Shaping a nanobody against an acyl carrier protein

The target is an acyl carrier protein from Alphaproteobacteria, or possibly one domain of it. Proteins of this family ferry growing acyl chains between enzymes.

Target sequence: MNMDTVSERMSRVMAAKMQVAPDRITSSARLDELGATSIDMVETIMALEDEFKVEIPDAAAEKFHTVGDVEAFLSSRERMKRESSETAPGPNLAR

The site is mostly helical. The target's I39, M41, V42, I45, M46, A47 and A61 supply nonpolar surface, with S38 at one end and the acidic E49, D50, D58 and E62 around it. A loop contributes E55, I56 and P57.

The binder is a nanobody of 124 residues, numbered sequentially rather than by an antibody scheme.

Starting design: QVQLVESGGGLVQAGGSLTLSCVASGRTDSIRAMGWFRQAPGKEREFVAAIIKLNNVTNYADSVKGRFTISRDDAKNTVYLQMNSLKPEETAVYYCAASTSRKNVGIISSYAYWGQGTQVTVSS

Folding the sequences together gives this model.
């Protein structure tokens, strides 16, 4: 349904929650320089969970240092959703 | 399973201070937030304070802001509630709670695990 890329969806959420211009949200941008406060960061994590319908463990969130780190995590989770639905040819085992 | 045990309740004069502790045990790695709720006789259980483990983000009920402080010691799996300038209407059973979610930390239904409670009595 949503035709936007992972990067576009992520950037929109980050821009809104961190109150920064979208053009500052580049892959190498540091999260602590974009979103100043600890509260902004937790709210951004929660909003990303809602947007992507995923769970972001504390251990993963603690390793996010750049926008690229967040994008890599979200892209991996979106890839896993697609792969879990893939069809594979296999034997027809009547049961 | 997570078990929560509160301590530190007791009798204190109005204007006094008290520190509550809550020790979590069991499979605590899934806990994302911990909070304190209270229930006065004849009243519904109400939110007091919560702390989100990620970055120790705190939330307080308006009635306690500036007087109560929630904090945690990760090494001890313990959350604390420092209560200052206590008022007689804050007499209640205080409950520790734990959630596997960061969301809606002021809402009772967000919490999967609860302690037995500790009585706080504030005398005038």
């Amino acid at each position: 349904m949503n035709m936007d890329t992972v990067s576009e969806r992520m950037s929109r959420v980050m821009a809104a929650k961190m109150q920064v211009a979208p053009d500052r949200i580049t892959s190498s941008a540091r999260l602590d320089e974009l979103g100043a406060t600890s509260i902004d960061m937790v709210e951004t994590i929660m909003a990303l969970e809602d947007e992507f319908k995923v769970e972001i463990p504390d251990a993963a969130a603690e390793k996010f240092h750049t926008v690229g780190d967040v994008e890599a995590f979200l892209s991996s989770r979106e890839r896993m959703k697609r792969e879990s639905s893939e069809t594979a040819p296999g034997p027809n085992l009547a049961r | 399973q997570v078990q929560l045990v509160e301590s530190g309740g007791g009798l204190v004069q109005a204007g006094g201070s008290l520190t509550l502790s809550c020790v979590a045990s069991g499979r605590t790695d899934s806990i994302r937030a911990m909070g304190w709720f209270r229930q006065a006789p004849g009243k519904e259980r109400e939110f007091v304070a919560a702390i989100i483990k990620l970055n120790n983000v705190t939330n307080y009920a308006d009635s306690v802001k500036g007087r109560f402080t929630i904090s945690r010691d990760d090494a001890k799996n313990t959350v604390y509630l420092q209560m200052n300038s206590l008022k007689p209407e804050e007499t209640a059973v205080y409950y520790c709670a734990a959630s596997t979610s960061r969301k809606n930390v002021g809402i009772i239904s967000s919490y999967a695990y609860w302690g037995q409670g500790t009585q706080v009595t504030v005398s005038s």

Every structure and binding effect described here comes from computation, and none has been measured.

In the starting model, the binder's CDR2 covers the nonpolar surface: I52, L54 and V57 all touch the target's V42, while L54 also reaches A61 and V57 reaches S38 and I39. In CDR3, R102 and K103 lie against the target's M46. R102 forms salt bridges with E49 and D58 and a hydrogen bond to the backbone of I56, and K103 pairs with D50. In CDR1, R32 pairs with the target's E49 and E55. Each trial makes mutations in the binder and is compared with the template, meaning the best design so far, which is initially the starting design.

What happens with R102→M in CDR3? The variant is predicted to bind far more weakly, and the template stays. No reliable bound structure emerges for it. Methionine is long and flexible enough to lie against the target's M46, but it cannot replace arginine's salt bridges with E49 and D58 or its hydrogen bond to the I56 backbone. Nonpolar contact alone seems insufficient here.

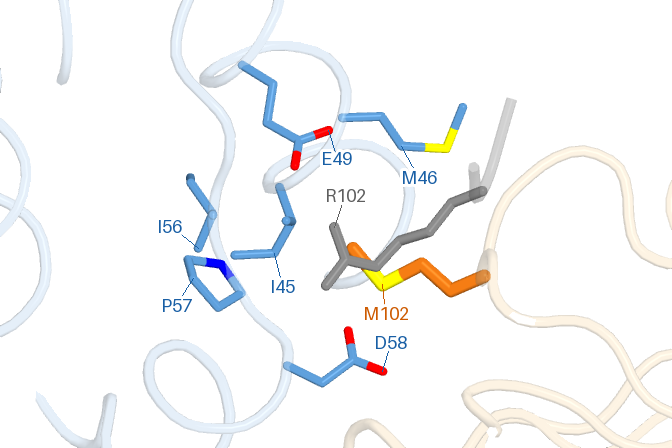
R102→M near the target's M46, E49, I56 and D58, with the old side chain in gray, the new one in orange and target residues in blue. These views use one predicted model apiece and draw its polar contacts as dashes; the discussion ignores those that don't recur across predictions.

How does L54→I in CDR2 fare? It is predicted to weaken binding greatly and is dropped. Leucine rests on the target's V42 and A61, whereas the isoleucine variant cannot be placed on the target with confidence. The two residues are equally large and similarly hydrophobic, so the likely issue is shape: isoleucine branches right beside the backbone, and leucine one carbon farther out.

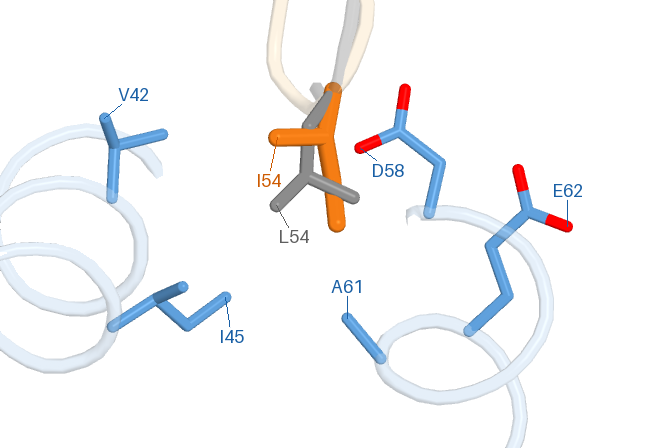
L54→I beside the target's V42, I45, D58, A61 and E62.

What about R102→K, which keeps the positive charge? This is expected to hurt badly, and the modelled complex is too uncertain to interpret. Lysine ends in a compact amine, while arginine reaches farther and spreads its hydrogen bond donors across a flat guanidinium group. That geometry may be what lets arginine engage the target's E49, D58 and I56 backbone together. The template is unchanged.

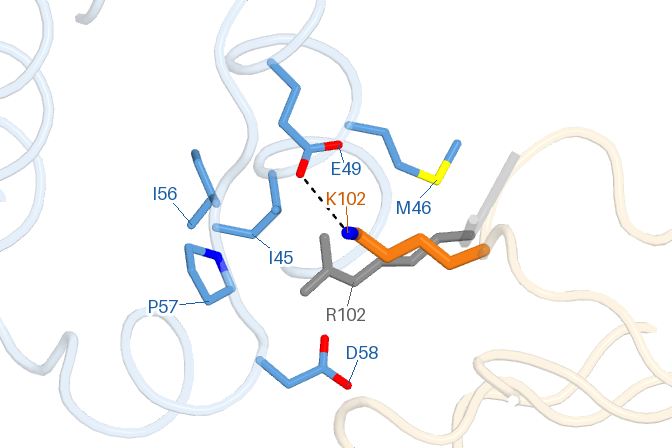
R102→K among the target's M46, E49, I56 and D58.

Where does R102→V lead? The mutation is predicted to diminish binding sharply and is set aside. Again the binder finds no dependable placement. Valine is short and uncharged, so it probably gives up both the reach across the target's M46 and the polar bonds beyond it.

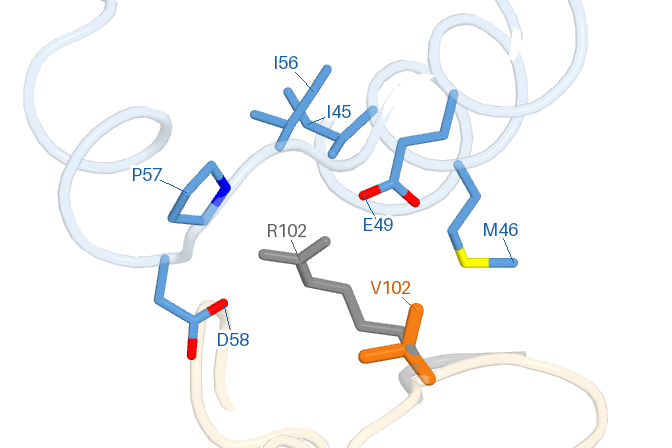
R102→V, laid onto the template's pose, near the target's M46, E49, I56 and D58.

And if I31→V in CDR1 accompanies R102→K? The pair is predicted to bind much more weakly, so neither is kept. In the template, I31 only grazes the target's D58, and the variant has no trustworthy structure for comparison. R102→K alone already brings a large predicted loss. The valine evidently does not rescue it, but its own effect remains unknown.

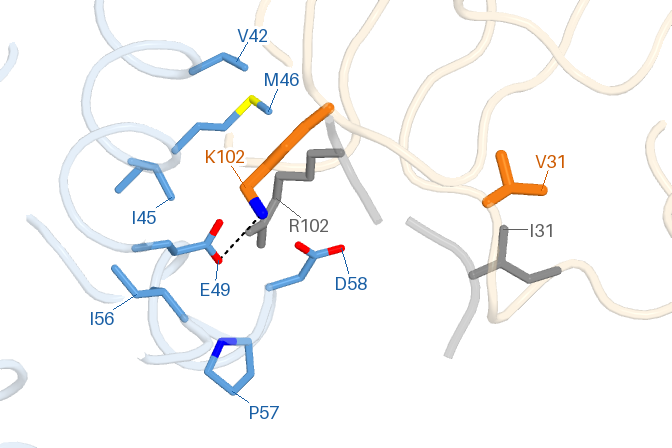
R102→K and I31→V, with the target's M46, E49, I56 and D58 among the residues drawn.

What comes of combining V57→I in CDR2 with K103→R in CDR3? Together they are predicted to strengthen binding, and both enter the template. Isoleucine covers the target's S38, I39 and V42, as valine does, and arginine keeps lysine's contact with M46 and salt bridge with D50. Elsewhere, the binder's N55 gains a hydrogen bond to the backbone of the target's S38, while I52 loses contact with V42. A subtle resettling of CDR2 may contribute, but the contacts offer no clear explanation, and neither mutation can be credited individually.

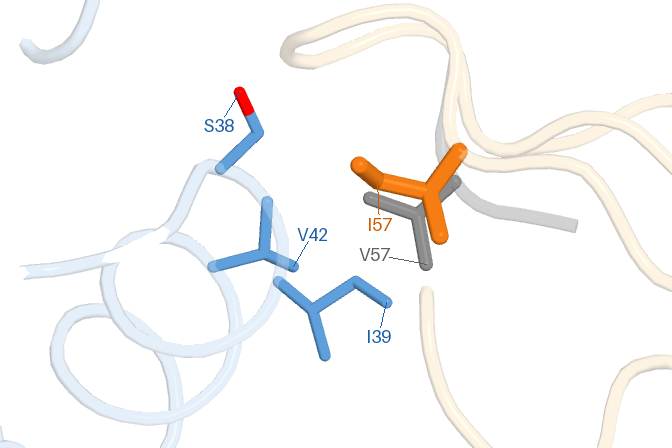
V57→I against the target's S38, I39 and V42.

How does the new template respond to R103→F? This variant is predicted to bind far more weakly and is discarded, with no convincing complex to inspect. An aromatic ring could in principle sit on the target's M46, but it cannot form a salt bridge with D50. The lost charge is a plausible cause, though the rigid ring may also fit poorly.

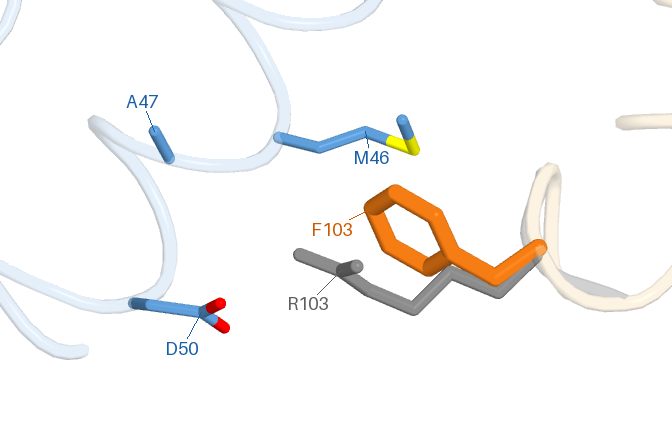
R103→F, laid onto the template's pose, beside the target's M46, A47 and D50.

What does N56→S in CDR2 do? Predicted binding is essentially unchanged, and the template keeps asparagine. Neither side chain makes a lasting contact with the target. Although position 56 lies between interface residues of the binder, exchanging one small polar group for another here appears to matter little.

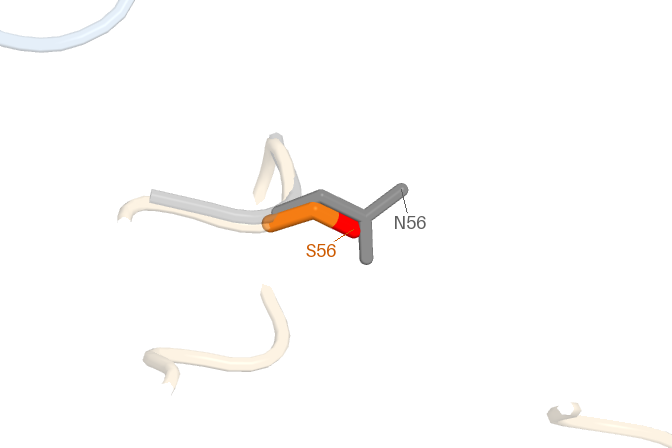
N56→S, with no target residue close enough to be drawn.

What about its neighbor, with N55→F? This mutation is predicted to boost binding and joins the template. Asparagine touches the target's S38 and V42 and hydrogen bonds to the S38 backbone. Phenylalanine gives up that bond but keeps both contacts and extends to M41 and E62. The binder's L54 also comes to rest against the target's D58, while I57 slips off V42. The ring probably buries enough additional surface, notably at the nonpolar M41, to outweigh the lost hydrogen bond.

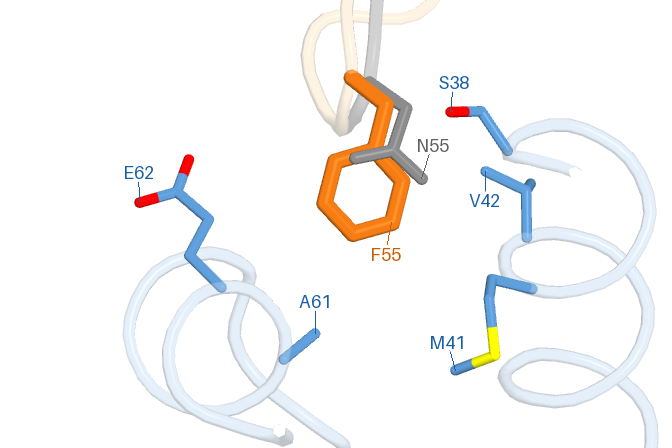
N55→F near the target's S38, M41, V42, A61 and E62.

With F55 in place, what is the effect of L54→S? It is expected to hurt a great deal, so leucine stays. In the template, L54 fits among the target's V42, I45, D58 and A61. The serine variant yields no credible bound arrangement. A small polar side chain would presumably leave this largely hydrophobic recess unfilled.

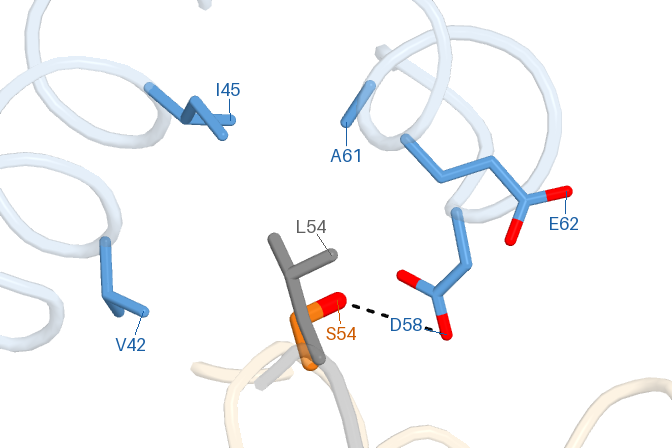
L54→S among the target's V42, I45, D58, A61 and E62.

How does L54→I fare on this template? Once more it is predicted to weaken binding greatly and is not adopted. This time there is a structure to read. Isoleucine keeps contact with the target's D58 and A61 and picks up E62, but loses V42 and I45, and the binder's F55 loses E62. The side chain thus trades hydrophobic partners for an acidic one, which supports the inference that leucine's shape is what reaches the nonpolar part of the recess.

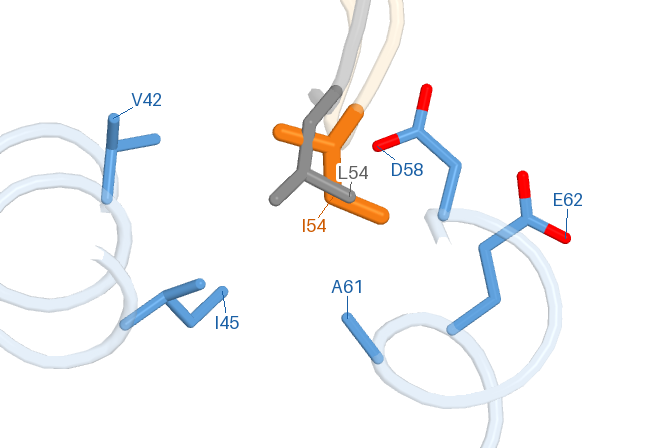
L54→I on the F55 template, beside the target's V42, I45, D58, A61 and E62.

What happens when R103→K restores the starting residue? Binding is predicted to stay about the same, and arginine remains in the template. Lysine also lies on the target's M46 and pairs with D50, and the binder's I52 and I57 regain contact with V42 without an evident benefit. Position 103 therefore seems to accept either long basic side chain, in contrast to position 102.

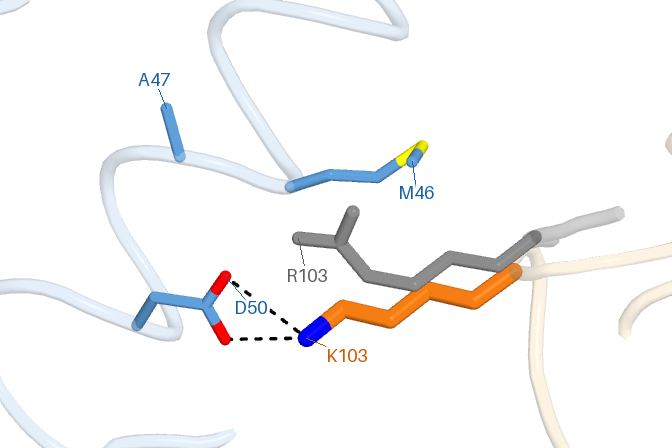
R103→K beside the target's M46, A47 and D50.

And the other reversion, I57→V? It too makes little predicted difference, so isoleucine stays. Both residues cover the target's S38 and I39. With valine, the binder's I52 touches V42 again and R103 gains a salt bridge with E49, yet these additions bring no clear advantage. With F55 present, either of the earlier paired mutations can be undone singly at little predicted cost, leaving the source of their joint gain unresolved.

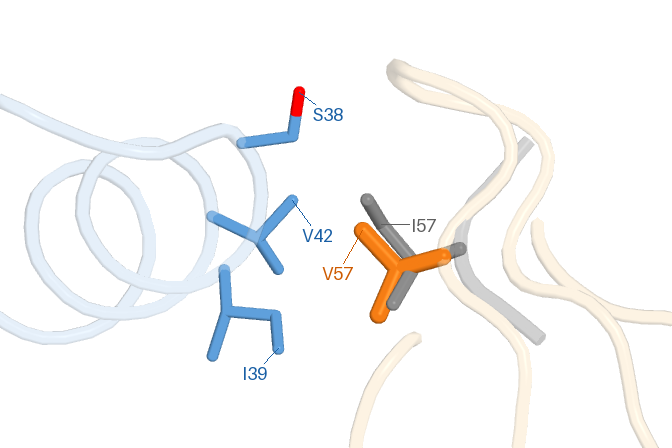
I57→V against the target's S38, I39 and V42.

What follows from I57→S together with R102→H? The combination is predicted to diminish binding severely, and the template stands. Serine still touches the target's S38 and I39 and adds hydrogen bonds to the side chain and backbone of S38. Histidine keeps only the M46 contact, losing V42, the salt bridges with E49 and D58, and the bond to the I56 backbone. Other binder residues shift: R32 moves from the target's E55 to D58, R103 gains E49, and F55 gains A61. Given the other results at position 102, the shorter, mostly neutral histidine is the likelier cause, although serine's share cannot be separated.

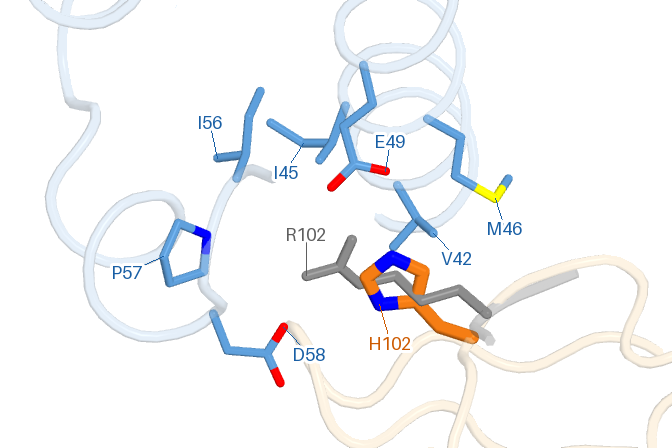
R102→H near the target's V42, M46, E49, I56 and D58.

How does the larger side chain of L54→F fare? The variant is predicted to bind much more weakly and is left behind. Its position on the target is uncertain, so no new contacts can be read. A broad, rigid ring may not fit where leucine nestles among the target's V42, I45, D58 and A61. Taken with isoleucine and serine, this suggests a recess that selects for shape as well as hydrophobicity.

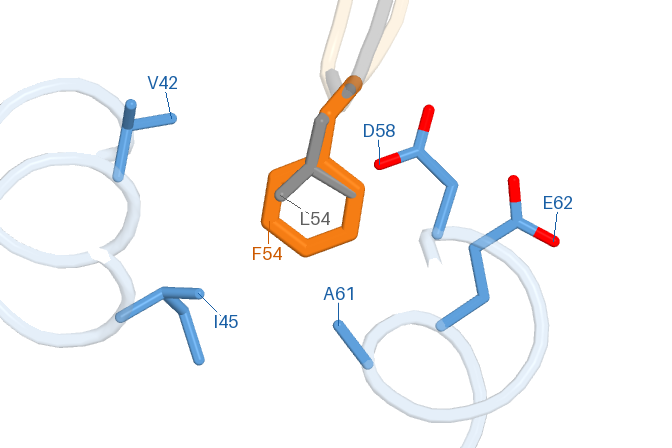
L54→F among the target's V42, I45, D58, A61 and E62.

What if CDR3 takes both R102→N and R103→N? This is expected to hurt heavily, and neither mutation is carried forward. The variant does not settle into a reliable complex. Asparagine can form hydrogen bonds, but it is short and neutral, so the pair probably sacrifices both the cover over the target's M46 and the pairing with E49, D50 and D58. How the loss divides between the positions is unknown.

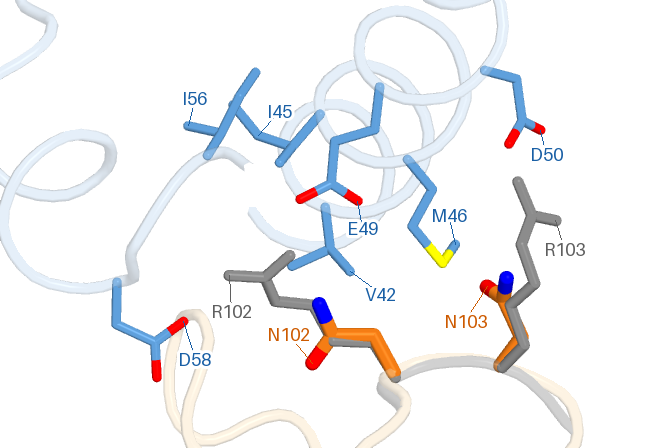
R102→N and R103→N, laid onto the template's pose, near the target's M46, E49, D50 and D58.

The best design overall carries N55→F, V57→I and K103→R. It is predicted to bind far more tightly than the starting design, with moderate confidence in the modelled interface.

Final design: QVQLVESGGGLVQAGGSLTLSCVASGRTDSIRAMGWFRQAPGKEREFVAAIIKLFNITNYADSVKGRFTISRDDAKNTVYLQMNSLKPEETAVYYCAASTSRRNVGIISSYAYWGQGTQVTVSS

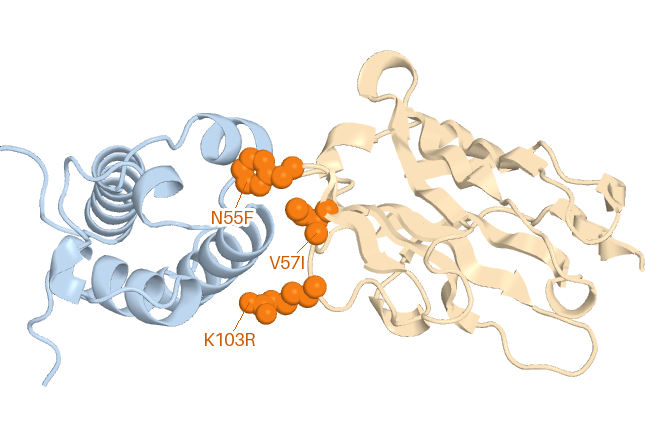
The whole final complex, with the target in pale blue, the binder in pale orange and the side chains that differ from the start as orange spheres.

For this target, the predictions favor a binder that combines closely fitted hydrophobic side chains in CDR2 with long basic ones in CDR3. Leucine at binder position 54 fills the recess formed by the target's V42, I45, D58 and A61. Phenylalanine at 55 spreads over S38, M41, V42 and E62, and either isoleucine or valine at 57 covers S38 and I39. Arginine at 102 lies across the target's V42 and M46 to engage E49, D58 and the I56 backbone, while arginine or lysine at 103 rests on M46 and pairs with D50. The binder's R32 adds a salt bridge with E55, though its importance is untested, and position 56 accepts asparagine or serine.

The predictions argue against shrinking, enlarging or rebranching the binder's L54, against replacing R102 even with lysine, and against putting an uncharged ring at 103. At positions 54 and 102 especially, they favor the exact side chain over a chemically similar one.